# Designing a minibinder for a MoaD/ThiS family protein

The target is a MoaD/ThiS family protein from a Bacillota bacterium.

Target sequence: MKVKFFASIRDCAGVKEDTVAFSGTVGELLQFLSKRYGDSFRKAVLAGDQVSDRVIILVNGRNIVHLAGTDTVLGEEDEVSIFPVVAGG

Starting binder sequence: QNQELKRLAREFRKALKAAKSKEEIKEPFNKFFNKLAELVKRDGSPELKYVFSDFQAVAGFVNSPAYDDEEDAYELIETVLKNVLKEQ

In silico complex, binder last:
């Protein structure tokens, strides 16, 4: 699985992308990545056990709000993109 | 499936590849996004609505003056555009 990080999320992760052997939900992926990258990453992407409303997550170019959200199931060939919600103004 | 949308998406991708800055990406992006919105109103199939929503999610990043990174804008746009063009 390839995970790509953009803008402030990239700053928290310290890398542009990561290749991980992972199978599970988006929520489980974020918990796994939070252990890898630390608390600043966790605070950016999670609100408790749910995906934060301050980030957008695409799975193969599809916003998880049109899948199962935090419970969206991921496989090893999926591509995940994580970037911040940008308010207009 | 939507041939008009795929034609517009290919034209947009050409404009995207010719852009030399994030500022040059905004007009072609918003032109395509506005046309996508029109198609959703005319024929709001579930797939077309998902595509519109995916582009809407990226639009904040593309149009924001706070993130002046053309490579990130290009990469995010390509990520959602691939679903319109049915990959690769």
């Amino acid at each position: 699985m390839k995970v790509k990080f953009f803008a402030s999320i990239r700053d928290c992760a310290g890398v542009k992308e990561d290749t991980v052997a992972f199978s599970g939900t988006v929520g489980e992926l974020l918990q796994f990545l939070s252990k890898r990258y630390g608390d600043s990453f966790r605070k950016a992407v999670l609100a408790g056990d749910q995906v934060s409303d301050r980030v957008i997550i695409l799975v193969n170019g599809r916003n998880i709000v049109h899948l199962a959200g935090t419970d969206t199931v991921l496989g090893e060939e999926d591509e995940v993109s994580i970037f911040p919600v940008v308010a207009g103004g | 499936q939507n041939q008009e949308l795929k034609r517009l998406a290919r034209e947009f991708r050409k404009a995207l590849k010719a852009a030399k800055s994030k500022e040059e990406i905004k007009e072609p992006f918003n032109k395509f996004f506005n046309k996508l919105a029109e198609l959703v109103k005319r024929d709001g199939s579930p797939e077309l609505k998902y595509v519109f929503s995916d582009f809407q999610a990226v639009a904040g990043f593309v149009n924001s003056p706070a993130y002046d990174d053309e490579e990130d804008a290009y990469e995010l746009i390509e990520t959602v555009l691939k679903n319109v063009l049915k990959e690769q």

Every structure and outcome here comes from computational prediction, with nothing measured in a laboratory.

## E47Y and N83S

The starting binder is our first reference. Its Glu47 forms a salt bridge with target Arg62, and its Asn83 hydrogen-bonds to the backbone of target Asn60 and Gly61. In the presence of E47Y and N83S, predicted binding appears diminished.

Tyr47 finds no stable partner, Ser83 only rests against Gly61, and binder Tyr50 loses contact with Arg62. Giving up polar interactions at both positions probably explains the decline.

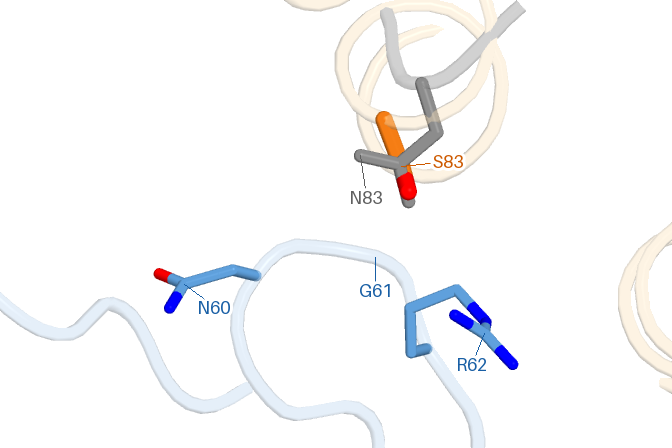
N83S beside target Asn60, Gly61 and Arg62, with the old side chain gray, the new one orange and target residues blue. Throughout, dashed lines are the polar contacts of just the one model drawn; the discussion ignores those that don't recur across predictions.

## D69Y and K82R

Binder Asp69, in a loop, grazes target Arg10, while Lys82 in helix 4 has no lasting contact. Introduced into the reference, D69Y and K82R produce a predicted gain in binding.

Tyr69 packs against target Ala7, and Arg82 pairs with target Glu79 despite the like charge of target Lys4 nearby. Binder Val58 and Phe61 now meet target Phe83, with Phe61 also reaching Pro84. This extra nonpolar contact may outweigh the hydrogen bonds that binder Asn83 loses. Both substitutions carry forward into the new reference.

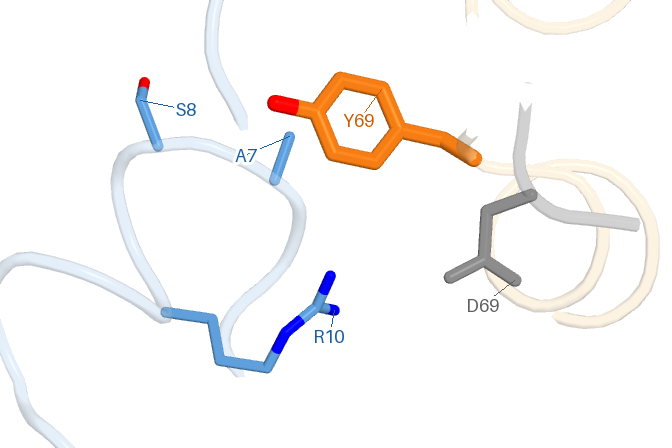
D69Y near target Ala7, Ser8 and Arg10.

## A57E and L76E

Binder Ala57 lies against target Ile56, and Leu76 against target Phe6 and Phe83. Once A57E and L76E are introduced, the predicted interaction weakens sharply.

The binder can no longer be placed reliably. A likely reason is that carboxylates must shed water to sit on this hydrophobic surface and gain little in return.

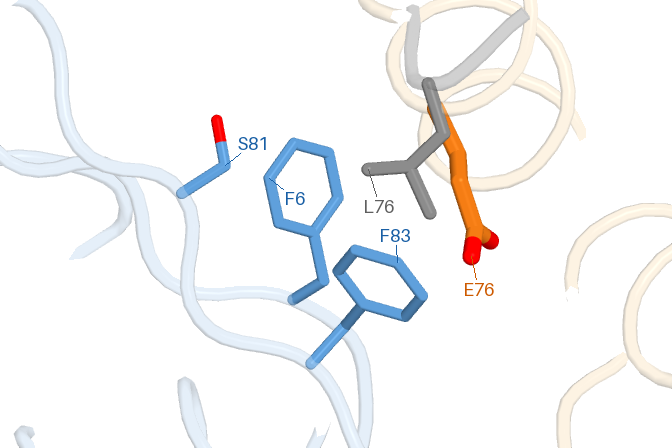
L76E with target Phe6, Ser81 and Phe83.

## S53T and A57M

Binder Ser53 both hydrogen-bonds to and presses against target His66, and Ala57 touches target Ile56. With S53T and A57M on the binder, computed binding is down relative to the reference.

Thr53 keeps the hydrogen bond but not the packing, and Met57 still meets Ile56. The larger side chains gain no partners, suggesting that this stretch of helix 3 has little spare room.

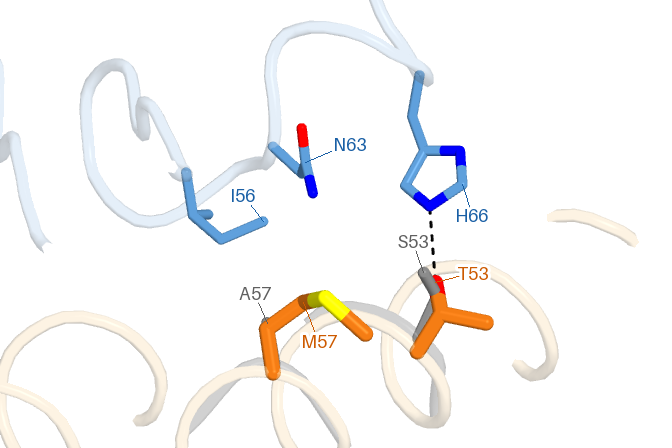
S53T and A57M beside target Ile56, Asn63 and His66.

## S64E, Y67F and R82K

Binder Ser64 skims target Val86, Ala87 and Gly88, Tyr67 rests on Val86, and Arg82 pairs with target Glu79. Together, S64E, Y67F and R82K leave predicted binding essentially unchanged.

Glu64 packs against Val86, and Phe67 against both Val86 and target Ala7. Lys82 loses the salt bridge, while binder Glu75 gains one with target Lys16. Gains and losses may cancel, and the reference stays.

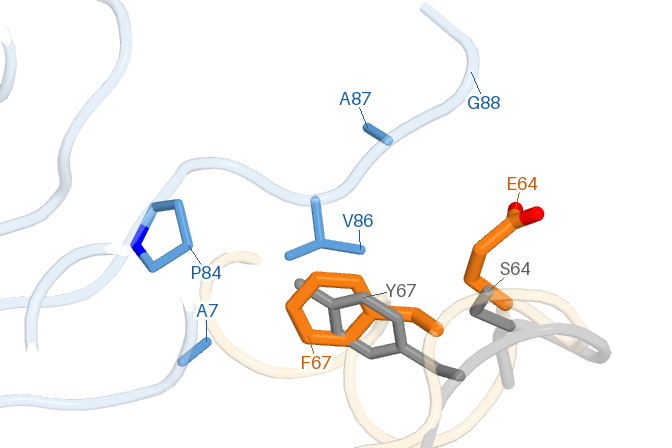
S64E and Y67F near target Ala7, Pro84, Val86, Ala87 and Gly88.

## K6V, F33I and V51N

Binder Lys6 and Phe33, in helices 1 and 2, make no consistent target contact, and Val51 just brushes target Arg62. With K6V, F33I and V51N in place, binding is predicted to be stronger than for the reference.

Asn51 hydrogen-bonds to Arg62, whose guanidinium group suits an amide oxygen. Val6 and Ile33 still do not engage the target, but could act through the binder's fold, so the gain cannot be assigned to Asn51 alone. This design becomes the reference, with all three substitutions.

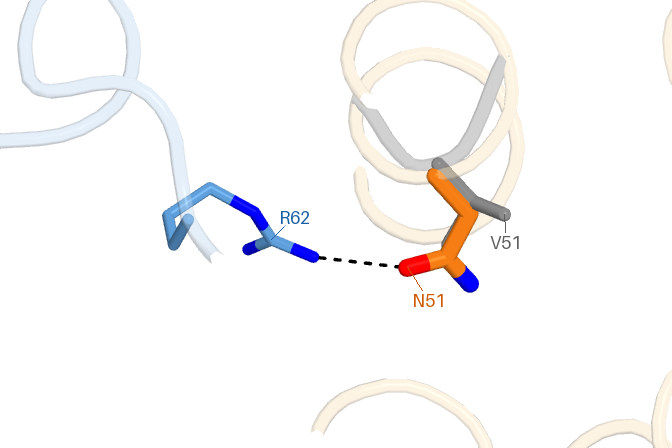
V51N next to target Arg62.

## P46L and Y50K

Binder Pro46 has no regular partner, whereas Tyr50 lies against target Arg62 and His66. In the presence of P46L and Y50K, modelled binding appears unaffected.

Leu46 likewise stays out of contact. Lys50 packs against both of the tyrosine's partners, and its long hydrocarbon stem may compensate for bringing positive charge near Arg62. Neither substitution is kept.

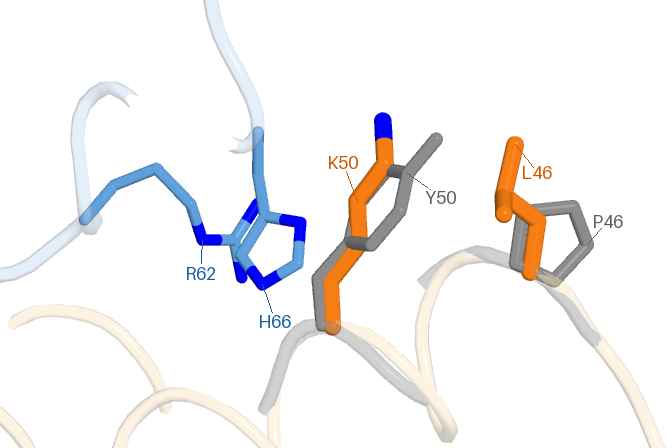
P46L and Y50K with target Arg62 and His66.

## Y50I and F61Y

Binder Tyr50 contacts target Arg62 and His66, and Phe61 sits among target Ala7, Phe83, Pro84 and Val86. Introduced into the reference, Y50I and F61Y produce a loss in predicted binding.

Ile50 keeps its partners, but Tyr61 trades its former neighbors for target Phe6. Binder Glu47 loses its salt bridge to Arg62, and binder Asp72 its hydrogen bond to Ala7. The added hydroxyl may fit poorly and shift the binder, though Ile50 could also contribute.

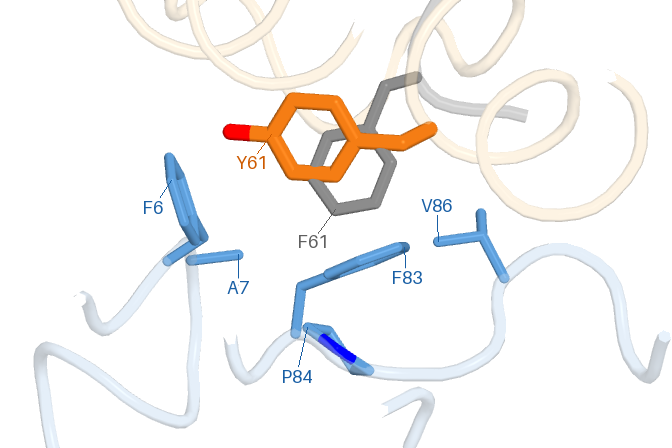
F61Y among target Phe6, Ala7, Phe83, Pro84 and Val86.

## G60Q, D68H and T79A

Binder Gly60 lightly touches target Val86 and Gly88, Asp68 has no stable contact, and Thr79 skims target Leu58, Gly61, Glu79 and Ser81. Once G60Q, D68H and T79A are introduced, the computed interaction weakens.

None of the new side chains makes a firm contact. Binder Phe61 gains target Phe6, but binder Val58 leaves target Phe83 and binder Asn63 leaves target Gly89. These shifts do not reveal a clear cause.

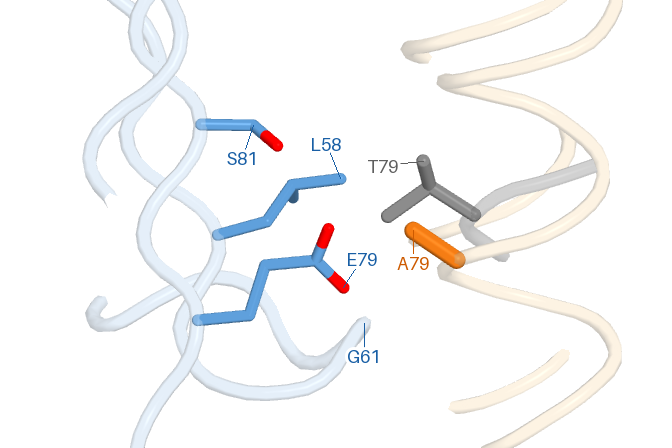
T79A facing target Leu58, Gly61, Glu79 and Ser81.

## D54W and N83E

Binder Asp54 packs against target Arg62, forms a salt bridge with it and hydrogen-bonds to the backbone of target Asn63. Binder Asn83 rests on target Gly61. With D54W and N83E on the binder, predicted binding is far below that of the reference.

No dependable arrangement of the complex emerges. Tryptophan probably cannot replace a compact, charged hydrogen-bond acceptor, and Glu83 may add to the damage.

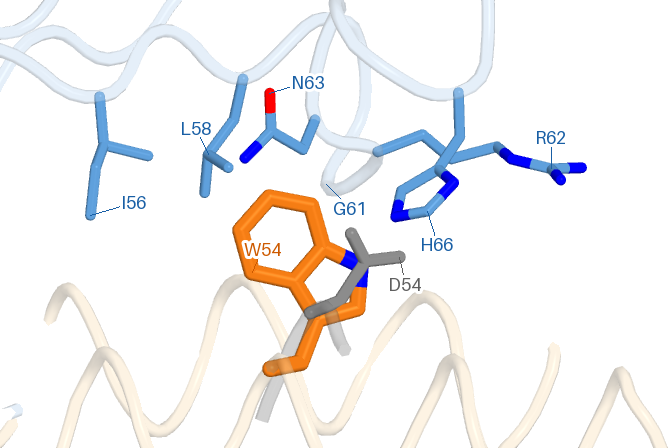
D54W with target Ile56, Leu58, Gly61, Arg62, Asn63 and His66.

## D54Y, Y67Q and D72K

Binder Asp54 engages target Arg62 and Asn63, while Tyr67 now only grazes target Ala7 and Val86. Binder Asp72 touches target Phe6, hydrogen-bonds to the Ala7 backbone and pairs with target Arg10. Together, D54Y, Y67Q and D72K greatly weaken predicted binding.

The binder's position becomes uncertain. Both arginines lose an acidic partner, and lysine at position 72 would be expected to repel Arg10.

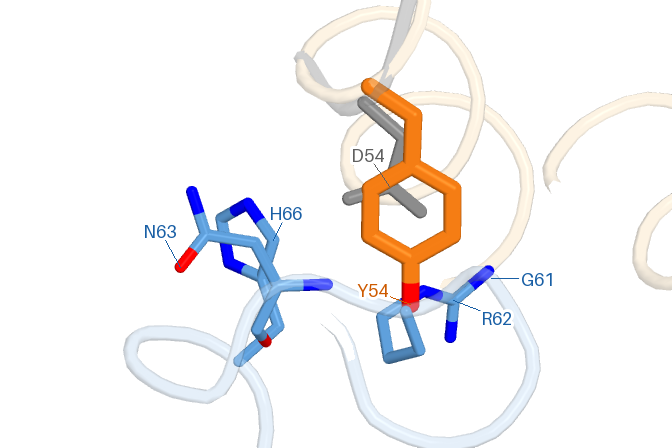
D54Y, overlaid on the reference pose, with target Gly61, Arg62, Asn63 and His66.

## D54Y, V58F and R82E

Binder Asp54 pairs with target Arg62, Val58 packs against target Phe83, and Arg82 pairs with target Glu79. With D54Y, V58F and R82E in place, binding is predicted to be much weaker than for the reference.

The model cannot settle on a trustworthy complex. Losing Asp54 is again a suspect, but Phe58 may also crowd the interface, and Glu82 may repel Glu79.

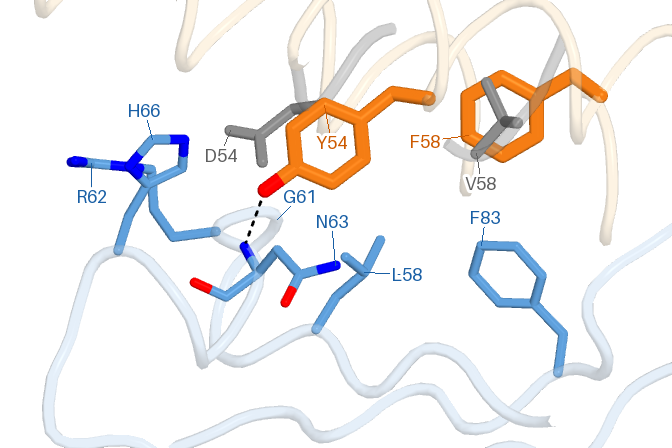
D54Y and V58F with target Leu58, Gly61, Arg62, Asn63, His66 and Phe83.

## F61G and E71Q

Binder Phe61 contacts target Ala7, Phe83, Pro84 and Val86, and Glu71 brushes target Lys16. In the presence of F61G and E71Q, predicted binding appears unaffected.

Gly61 loses the ring's contacts, and binder Asn63 leaves target Gly89. However, Gln71 meets target Arg10, binder Ser64 settles on Val86, and binder Tyr67 packs against Pro84 and hydrogen-bonds to its backbone. The loop seems able to cover for the missing ring. The reference stays.

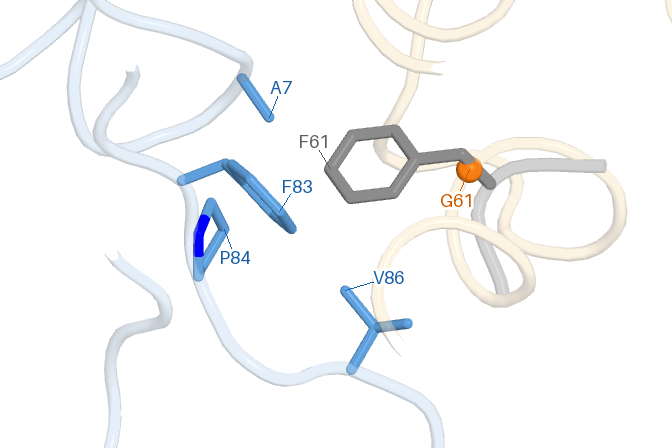
F61G beside target Ala7, Phe83, Pro84 and Val86.

## Y50E and N83Q

Binder Tyr50 rests on target Arg62 and His66, and Asn83 on target Gly61. Introduced into the reference, Y50E and N83Q produce a predicted loss in binding.

Glu50 touches His66 and pairs with Arg62, but binder Glu47 loses its own bridge to that arginine, and binder Ser53 no longer packs on His66. Gln83 spreads across target Asn60, Gly61 and Arg62. The new acid may simply compete for an arginine that already has partners.

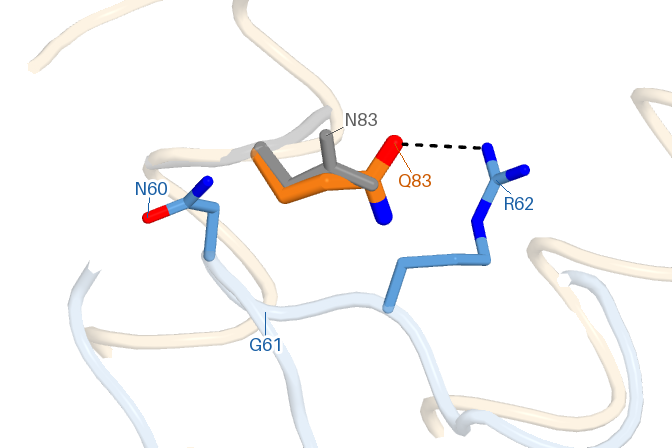
N83Q against target Asn60, Gly61 and Arg62.

## D72E and L76D

Binder Asp72 engages target Phe6, Ala7 and Arg10, and Leu76 covers target Phe6 and Phe83. Once D72E and L76D are introduced, the modelled interaction weakens drastically.

No reliable placement remains. Since D72E preserves charge, suspicion falls on putting an acid against the aromatic rings, as with L76E, although the longer Glu72 could also fit badly.

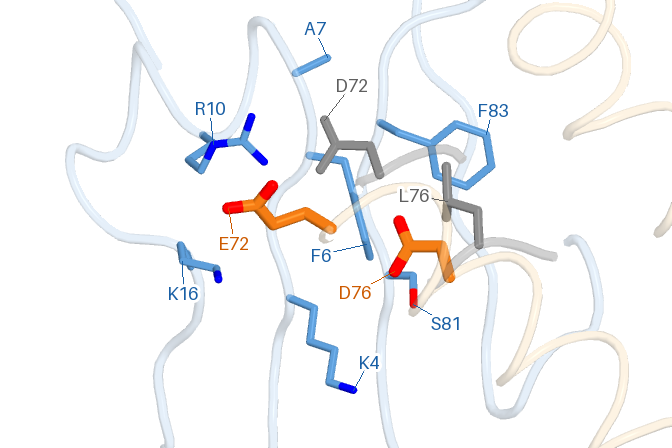
D72E and L76D, overlaid on the reference pose, with target Lys4, Phe6, Ala7, Arg10, Lys16, Ser81 and Phe83.

## N51T and Y67I

Binder Asn51 hydrogen-bonds to target Arg62, and Tyr67 lightly touches target Ala7 and Val86. With N51T and Y67I on the binder, predicted binding is about level with the reference.

Thr51 only grazes Arg62, Ile67 makes no lasting contact, and binder Asn63 leaves target Gly89. The Asn51 hydrogen bond therefore looks dispensable, another reason not to credit it with the earlier gain. Neither substitution is kept.

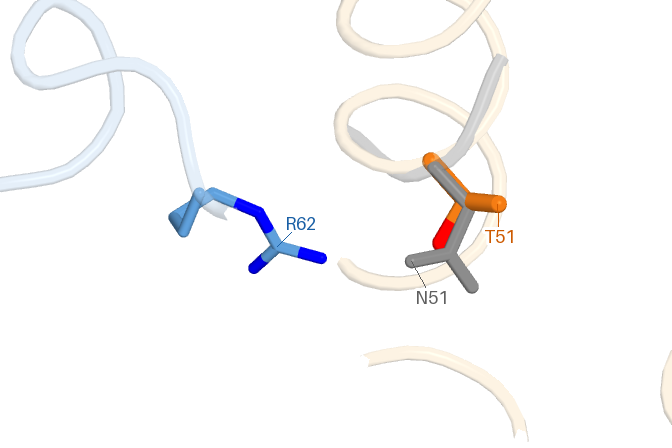
N51T next to target Arg62.

## What this target asks of a binder

The best design carries K6V, F33I, V51N, D69Y and K82R. Its interface is modelled with confidence, and it is predicted to bind better than the starting binder.

Final binder sequence: QNQELVRLAREFRKALKAAKSKEEIKEPFNKFINKLAELVKRDGSPELKYNFSDFQAVAGFVNSPAYDYEEDAYELIETVLRNVLKEQ

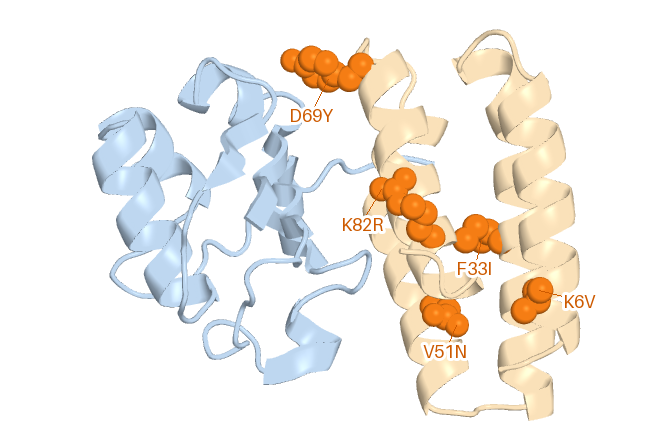
The final complex, with the target pale blue, the binder pale orange and side chains that differ from the start as orange spheres.

Binder helices 3 and 4 carry most of the interface. Because substitutions always came in groups, the preferences at individual positions are inferences.

The predictions favor acids facing the target's arginines: Glu47 and Asp54 at Arg62, and Asp72 at Arg10. Binder Glu75 and Arg82 add complementary charges at target Lys4 and Glu79. Over target Phe6, Ile56 and Phe83, the predictions favor nonpolar side chains, namely Leu76, a small Ala57 and Val58. They also favor keeping a compact Ser53 at target His66, Asn83 at target Gly61 and Tyr69 at target Ala7.

Binder positions 51, 64 and 67 look more forgiving. Position 50 accepts tyrosine or lysine, and Phe61 seems expendable when its neighbors compensate, though the design with tyrosine there fares worse. The largest predicted losses come in designs that put an aromatic residue at position 54 or an acid at position 76, so those are the first changes to avoid.